# Redesigning a nanobody against CbiX

Our target is the cobalamin biosynthesis protein CbiX, from unclassified Candidatus Riflebacteria.

The target sequence: MTTATYSLLVFHGSARETAGNAATSFADKLRSANCQRDFSICFLRGAEPVLDKAIATVIADGHKKLRLIPLFLLPGSHTSEEIPAIVERFRKENPAVEFEVCECLVHSPQFVDFVADQITRD

The starting nanobody, numbered sequentially rather than by an antibody scheme: QVQLQESGGGLVQAGGSLRLSCAASGRTISDFDAGWFRQAPGKEREFVATISWSGDSTYYTDSVKGRFTISRDNAKNTVYLQMNSLKPDDTAVYYCAAWPAYIVSRRGPKSSGYWGQGTQVTVSS

Modelled complex:
């Protein structure tokens, strides 16, 4: 019985190929950084897979606890409207699945620490 | 549309070696992660080994670590499993799978991606 949380890294996305390549490169770095858990990357738009498909695939693979991690800086309509609407649709169709939607990066103490380090380093 | 075909299975005595090949057709899988899985009679299919699209990362189930080596040749659109020091417990149908690299999984997805038909490996004592 799997009780582990499955993470989806949600990028905003862009029509530019370089944005998709950057997301894949970042995922490879996480794999190399001894990230012990499985995860997927996905996009709100502009690249595949889009969030709807990524959620559907993860549910079809049998995961019951999903954590959506927005990898964009600031809150806005995506975090207040778009992502919640998508999640609510999946909750109705899949009542046994738990969803957690993380806050944007500016609310993360670890991200603040990272930026402070960049400001103060030589 | 990717089709995967395993080959190289067969009967071998304990202590022997086999090399499995998984040839992909329909499109290249050079941007796909890939893996080998096995299913013994009466058991669930289990992960054996996975390899990242670049070949830089590999992962093995504990029971085969040190004995099996997964590799890939993207120019030939093929994934391999070198199986050494085979044991009767390695007897199973071996399946190849490939999935898009945006699914980051050391043990591979349960049903997502493309799957081969399997090749039988039988290890006699």
């Amino acid at each position: 019985m799997t009780t582990a949380t499955y993470s989806l890294l949600v990028f905003h996305g862009s029509a530019r190929e370089t944005a998709g390549n950057a997301a894949t490169s970042f995922a490879d770095k996480l794999r190399s950084a001894n990230c012990q858990r499985d995860f997927s990357i996905c996009f709100l738009r502009g690249a595949e897979p889009v969030l709807d498909k990524a959620i559907a695939t993860v549910i079809a693979d049998g995961h019951k606890k999903l954590r959506l991690i927005p990898l964009f800086l600031l809150p806005g309509s995506h975090t207040s409207e778009e992502i919640p609407a998508i999640v609510e649709r999946f909750r109705k169709e899949n009542p046994a699945v738990e969803f957690e939607v993380c806050e944007c990066l500016v609310h993360s103490p670890q991200f603040v620490d990272f930026v402070a380090d960049q400001i103060t380093r030589d | 549309q990717v089709q995967l075909q395993e080959s190289g299975g067969g009967l071998v005595q304990a202590g022997g070696s086999l090399r499995l090949s998984c040839a992909a057709s329909g499109r290249t899988i050079s941007d796909f992660d890939a893996g080998w899985f096995r299913q013994a009679p009466g058991k669930e299919r289990e992960f054996v080994a996975t390899i990242s699209w670049s070949g830089d990362s590999t992962y093995y189930t504990d029971s085969v670590k040190g004995r099996f080596t997964i590799s890939r040749d993207n120019a030939k659109n093929t994934v391999y499993l070198q199986m050494n020091s085979l044991k009767p417990d390695d007897t199973a149908v071996y399946y190849c799978a490939a999935w898009p690299a945006y699914i980051v999984s050391r043990r591979g997805p349960k049903s997502s991606g493309y799957w081969g038909q399997g090749t039988q490996v039988t290890v006699s004592s």

Every structure and outcome here is a computed prediction, not a measurement.

## Ala101Pro/Lys110Gly/Ser111Pro

If Ala101Pro/Lys110Gly/Ser111Pro is tested, it is predicted to come out about level with the starting design, our baseline. All three changes lie in the binder's CDR3 loop. Position 101 gives up a faint contact with target Arg31, Gly110 only grazes target Asp61, and Pro111 rests against that aspartate where serine made hydrogen bonds. Meanwhile, binder Arg106 gains a hydrogen bond to the backbone of target Arg31, which may offset the losses. We keep the starting design.

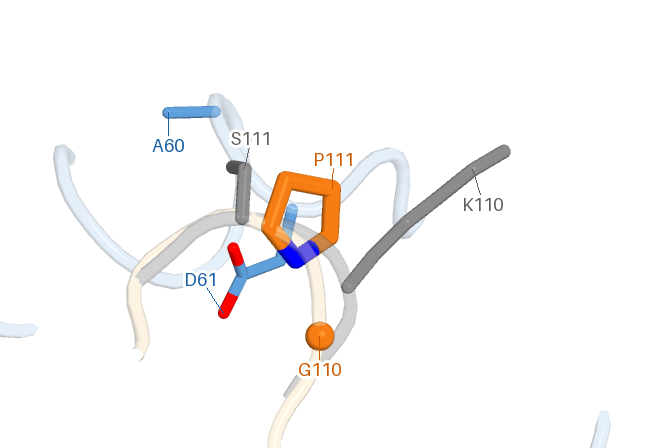
Ser111Pro and Lys110Gly beside target Ala60 and Asp61, with old side chains gray, new ones orange and target residues blue. In every panel, a dashed line is a polar contact in that particular model; a bond that most other predictions lack is treated as absent in the text.

## Thr50Ile

Next comes Thr50Ile, and predicted affinity improves. In CDR2, threonine has no lasting contact, while isoleucine just reaches target Arg31. More happens around it: binder Tyr59 gains a hydrogen bond to the backbone of target Asp28 and contact with target Ser32, and binder Val104 meets target Ala27. Binder Trp53 and Ser112 lose hydrogen bonds, and Ser105 loses some packing. The larger, nonpolar side chain may help by shifting how the nanobody sits. This becomes our baseline.

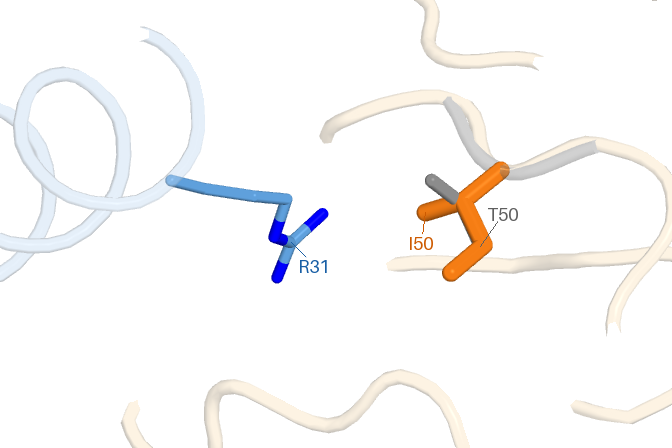
Thr50Ile beside target Arg31, with the old binder laid onto the new pose.

## Tyr102Gly

The change is Tyr102Gly, and the computed verdict is strongly destabilizing for binding. This CDR3 tyrosine lies against target Ile41 and Pro49, and its backbone hydrogen-bonds to that of Ile41. With glycine, the nanobody cannot be placed reliably, so we have no new contacts to inspect. Plausibly, this particular baseline depends on the ring to hold its loop in place. We leave the change behind.

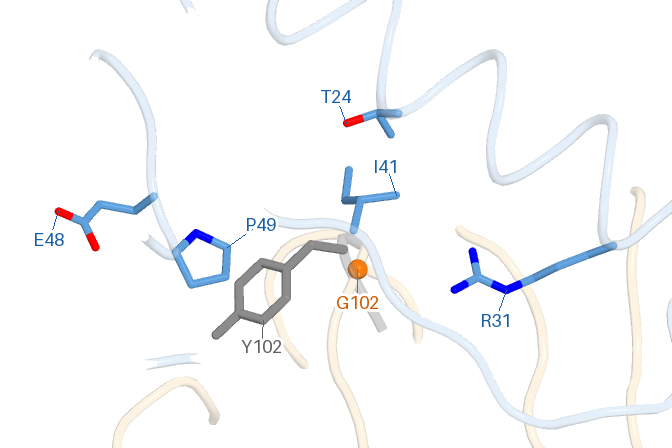
Tyr102Gly with target Thr24, Arg31, Ile41, Glu48 and Pro49.

## Gly113His

If this binder is changed by Gly113His, it is expected to bind less strongly. Neither residue at this CDR3 position makes steady contact, so the effect is presumably indirect. Binder Tyr59 and Val104 lose the contacts they gained with Ile50, although Trp53, Ser105 and Arg106 pick up others. Glycine may permit a loop shape that histidine disfavors. The baseline stands.

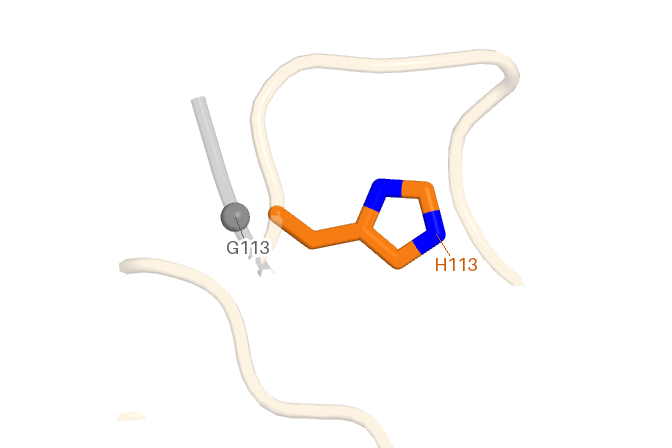
Gly113His, with no target residue close enough to be drawn.

## Ile50Thr/Ser57Pro/Arg106Asp

Ile50Thr/Ser57Pro/Arg106Asp is expected to weaken binding. Asp106 forms a salt bridge with target Arg31, but the position loses its backbone hydrogen bond to target Asp38. In CDR2, Pro57 trades a hydrogen bond to target Asp28 for packing against Asp28 and Arg31, while Thr50 falls out of contact. Binder Tyr59 again loses its recent gains. We cannot single out one change, but notice that a new salt bridge does not guarantee a better prediction. We carry none of them forward.

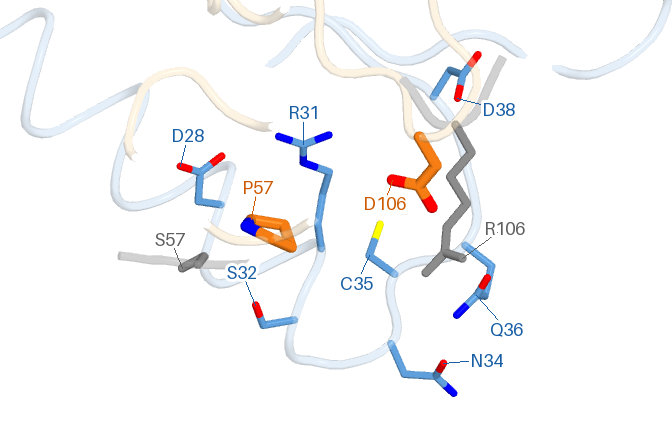
Arg106Asp and Ser57Pro with target residues including Asp28, Arg31, Ser32 and Asp38.

## Ser57Trp

Introducing Ser57Trp leaves modelled affinity about unchanged. Serine's hydrogen bond to target Asp28 gives way to an indole that leans on target Arg31 and hydrogen-bonds to target Ser32. Binder Val104 also loses contact with target Ala27. It looks like an even trade, and we keep serine.

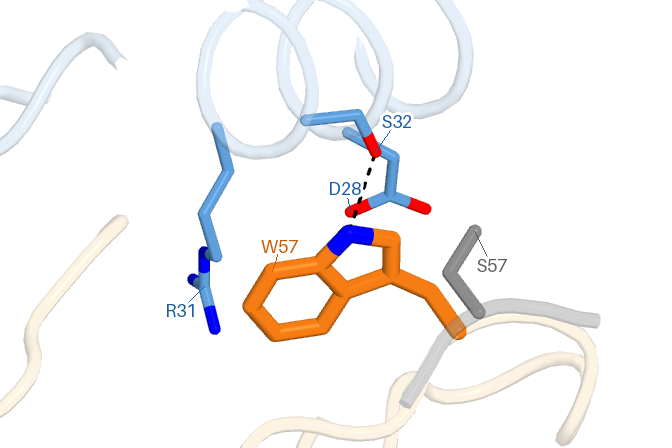
Ser57Trp with target Asp28, Arg31 and Ser32.

## Asp31Thr

If the binder change Asp31Thr is tested, we expect it to finish level with the baseline. Neither side chain at this CDR1 position engages the target steadily, which probably explains why removing the charge matters so little. The aspartate stays.

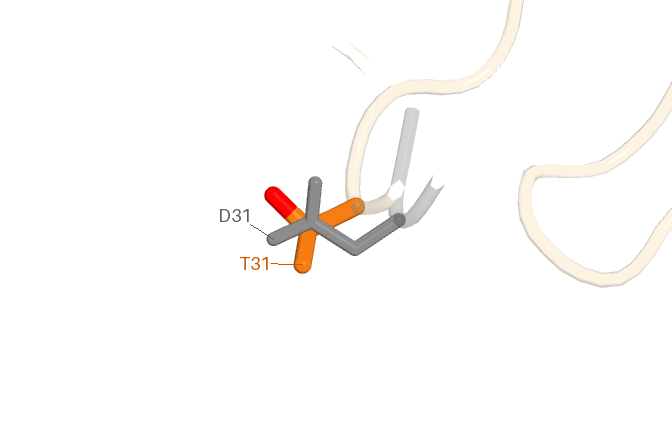
Binder Asp31Thr, with no target residue near enough to be drawn.

## Ile103Lys/Arg106Asn/Lys110His

Now take Ile103Lys/Arg106Asn/Lys110His: predicted affinity worsens sharply. Binder Ile103 lightly brushes target Tyr6, Arg31, Phe39 and Ser40, whereas lysine forms a salt bridge with target Asp61. Asn106 loses the backbone hydrogen bond to target Asp38, and His110 stays against Asp61 without bonding to its backbone. Those lost bonds, or a charge in place of a nonpolar side chain, could be responsible, but this candidate cannot separate them. We keep the baseline.

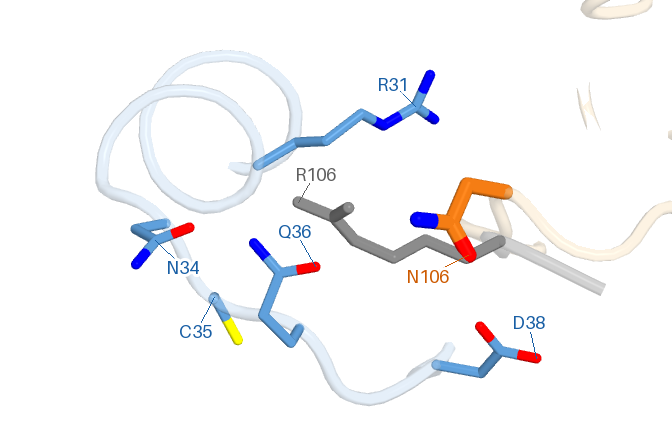
Arg106Asn with target residues including Arg31, Gln36 and Asp38.

## Ser112Thr

For Ser112Thr, the computed verdict is neutral for binding. Both small hydroxyl side chains merely skim target Thr57 from CDR3, so the extra methyl group seems to find little to do. Serine remains.

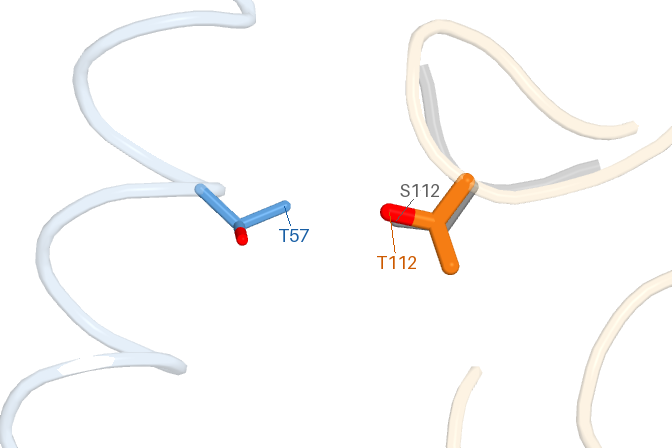
Ser112Thr beside target Thr57.

## Tyr102Phe

If we make Tyr102Phe, the nanobody is predicted to bind less strongly. Phenylalanine preserves the backbone hydrogen bond with target Ile41 and the packing against Ile41 and Pro49. Elsewhere, binder Arg107 gains a salt bridge with target Asp38, and binder Val104 loses target Ala27. These contacts do not clearly explain the cost of removing the hydroxyl. We keep tyrosine.

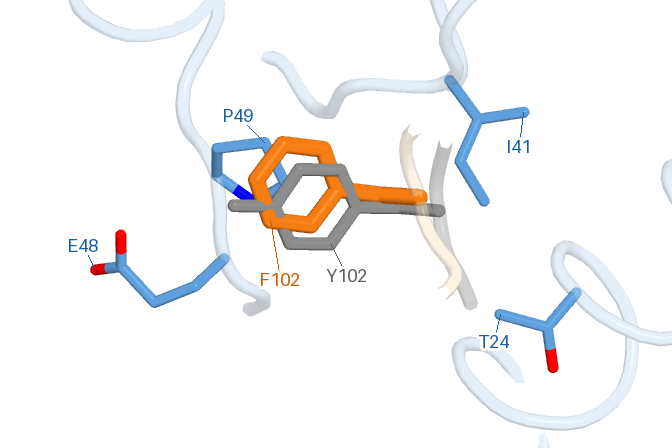
Tyr102Phe with target Thr24, Ile41, Glu48 and Pro49.

## Tyr59Trp/Ser105Gln/Arg107Asn

Tyr59Trp/Ser105Gln/Arg107Asn is expected to improve binding. In CDR2, Trp59 gives up tyrosine's hydrogen bonding to target Asp28, but lies across Asp28 and Arg31 and still bonds to target Ser32. In CDR3, Gln105 exchanges serine's hydrogen bond to target Asp38 for one to target Tyr6, and nestles against both. Asn107 loses arginine's slight touch on Asp38.

Binder Ile50 also settles more firmly against target Arg31, while binder Val104 leaves target Ala27. A broader ring and a longer polar side chain may fit this surface better, though the credit belongs to the set. All three changes enter the baseline.

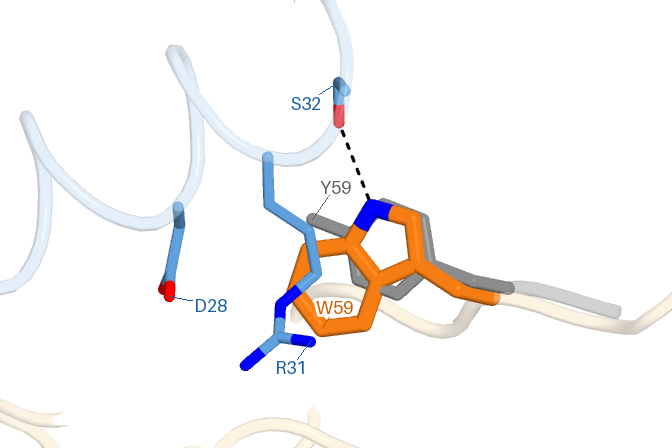
Tyr59Trp with target Asp28, Arg31 and Ser32.

## Tyr102Gly

Introducing Tyr102Gly into this baseline increases its predicted affinity. The ring's contacts with target Ile41 and Pro49 disappear, but the backbone hydrogen bond with Ile41 survives. Next door, binder Ile103 gains a hydrogen bond from its backbone to target Arg31, along with packing against target Ser40.

Remember that this same change fares very badly before Tyr59Trp/Ser105Gln/Arg107Asn. Perhaps that trio holds the nanobody well enough for glycine's flexibility to become useful, letting the loop settle along the target strand. We carry Gly102 forward.

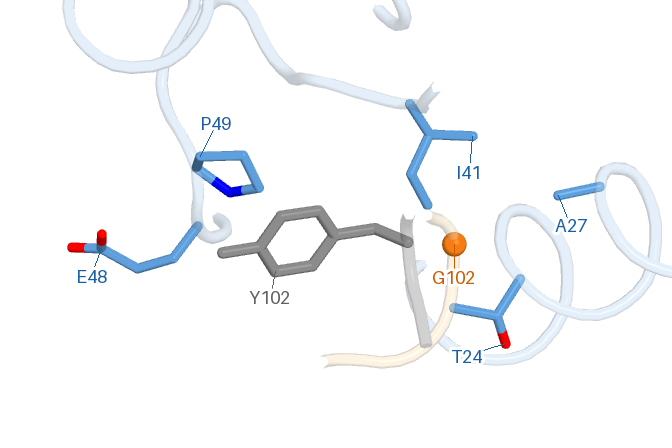
Tyr102Gly with target Thr24, Ala27, Ile41, Glu48 and Pro49.

## Ala101Phe

If Ala101Phe is tested, it is predicted to come out far behind the baseline. Alanine sits against Thr24 on a target helix, and phenylalanine keeps that contact while also reaching target Arg16. The contacts alone do not explain the drop, although the bulky ring may crowd the loop. We keep alanine.

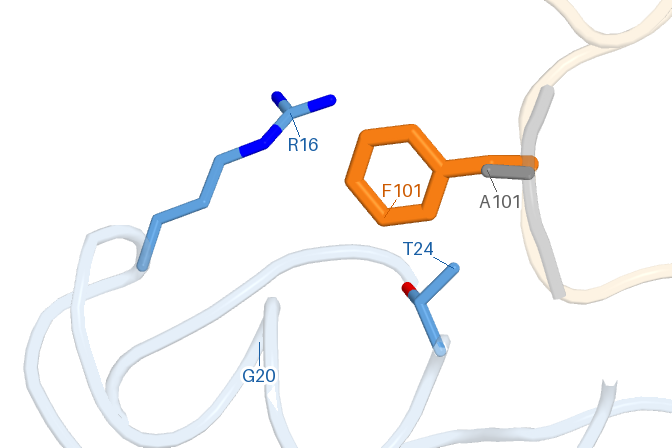
Ala101Phe with target Arg16, Gly20 and Thr24.

## Lys110Arg

With Lys110Arg, predicted affinity is maintained. Arginine, like lysine, rests against target Asp61 and hydrogen-bonds to its backbone, suggesting that either long, positive side chain suits this acidic spot. Binder Trp53 loses contact with target Asn21, at no evident cost. Lysine stays.

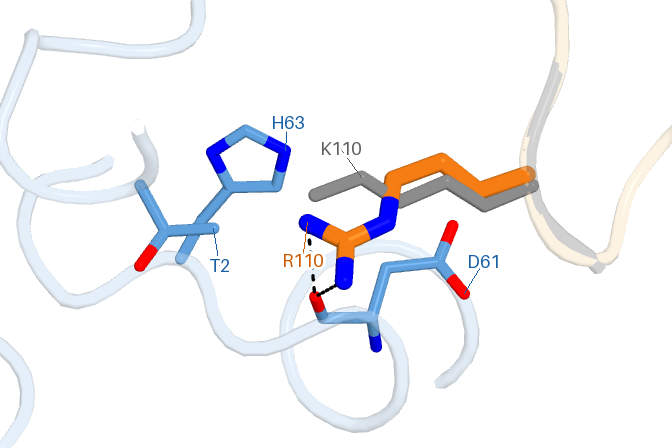
Lys110Arg with target Thr2, Asp61 and His63.

## Trp53Ser/Trp59Tyr/Gly102Phe

The candidate is Trp53Ser/Trp59Tyr/Gly102Phe, and the computed verdict is severely destabilizing for binding. In the baseline, Trp53 meets target Asn21, Trp59 covers target Asp28 and Arg31, and Gly102 pairs with target Ile41. The candidate yields no trustworthy bound arrangement. Shrinking both CDR2 side chains while restoring bulk in CDR3 may spoil the fit, but we cannot apportion the blame. The baseline is unchanged.

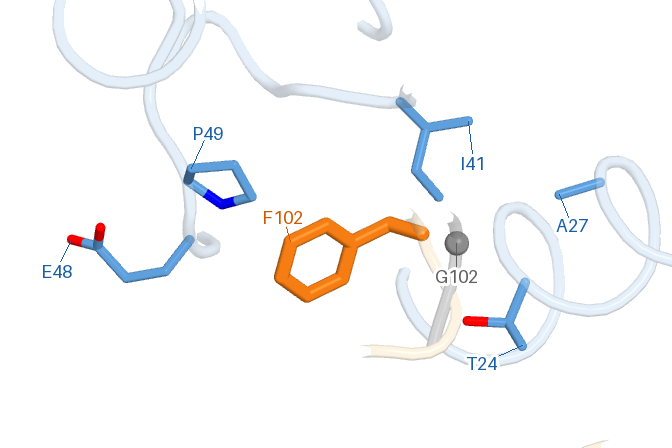
Gly102Phe with target Thr24, Ala27, Ile41, Glu48 and Pro49.

## Thr50Ile/Tyr59Trp/Tyr102Gly/Ser105Gln/Arg107Asn

These changes together give our best design, which has a confidently modelled interface and is predicted to bind far better than the start.

Its sequence: QVQLQESGGGLVQAGGSLRLSCAASGRTISDFDAGWFRQAPGKEREFVAIISWSGDSTWYTDSVKGRFTISRDNAKNTVYLQMNSLKPDDTAVYYCAAWPAGIVQRNGPKSSGYWGQGTQVTVSS

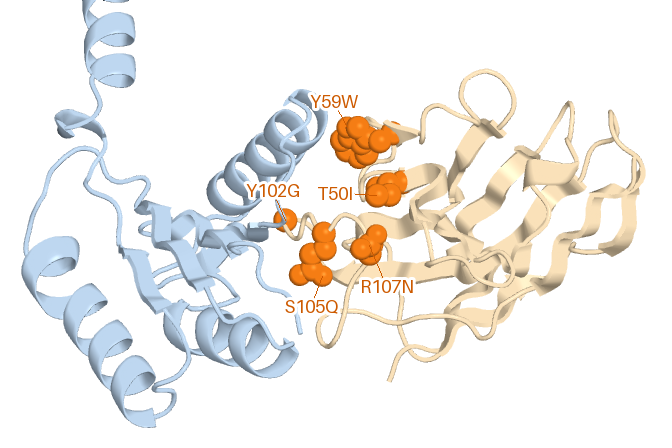
The whole final complex, with the target pale blue, the binder pale orange and side chains that differ from the start as orange spheres.

So what does this target want? The predictions favor a CDR3 that pairs backbone to backbone with a target strand, binder Gly102 with target Ile41 and binder Val104 with target Phe39. Nonpolar Ile103 and Val104 add packing, polar Gln105 reaches target Tyr6, and the backbone of Arg106 bonds to target Asp38. Target Asp61 is met by binder Ser111 and by lysine or arginine at 110, although that patch tolerates some change.

On the target helix, the predictions favor nonpolar and aromatic surface around Arg31, supplied by binder Ile50, Trp59 and Val104, with the tryptophan also bonding to target Ser32.

They argue against phenylalanine at binder position 101, histidine at 113, and combinations that gain a salt bridge while sacrificing backbone hydrogen bonds. And they favor glycine at 102 only in the design that already carries Trp59, Gln105 and Asn107, so we should always judge a change alongside its neighbors.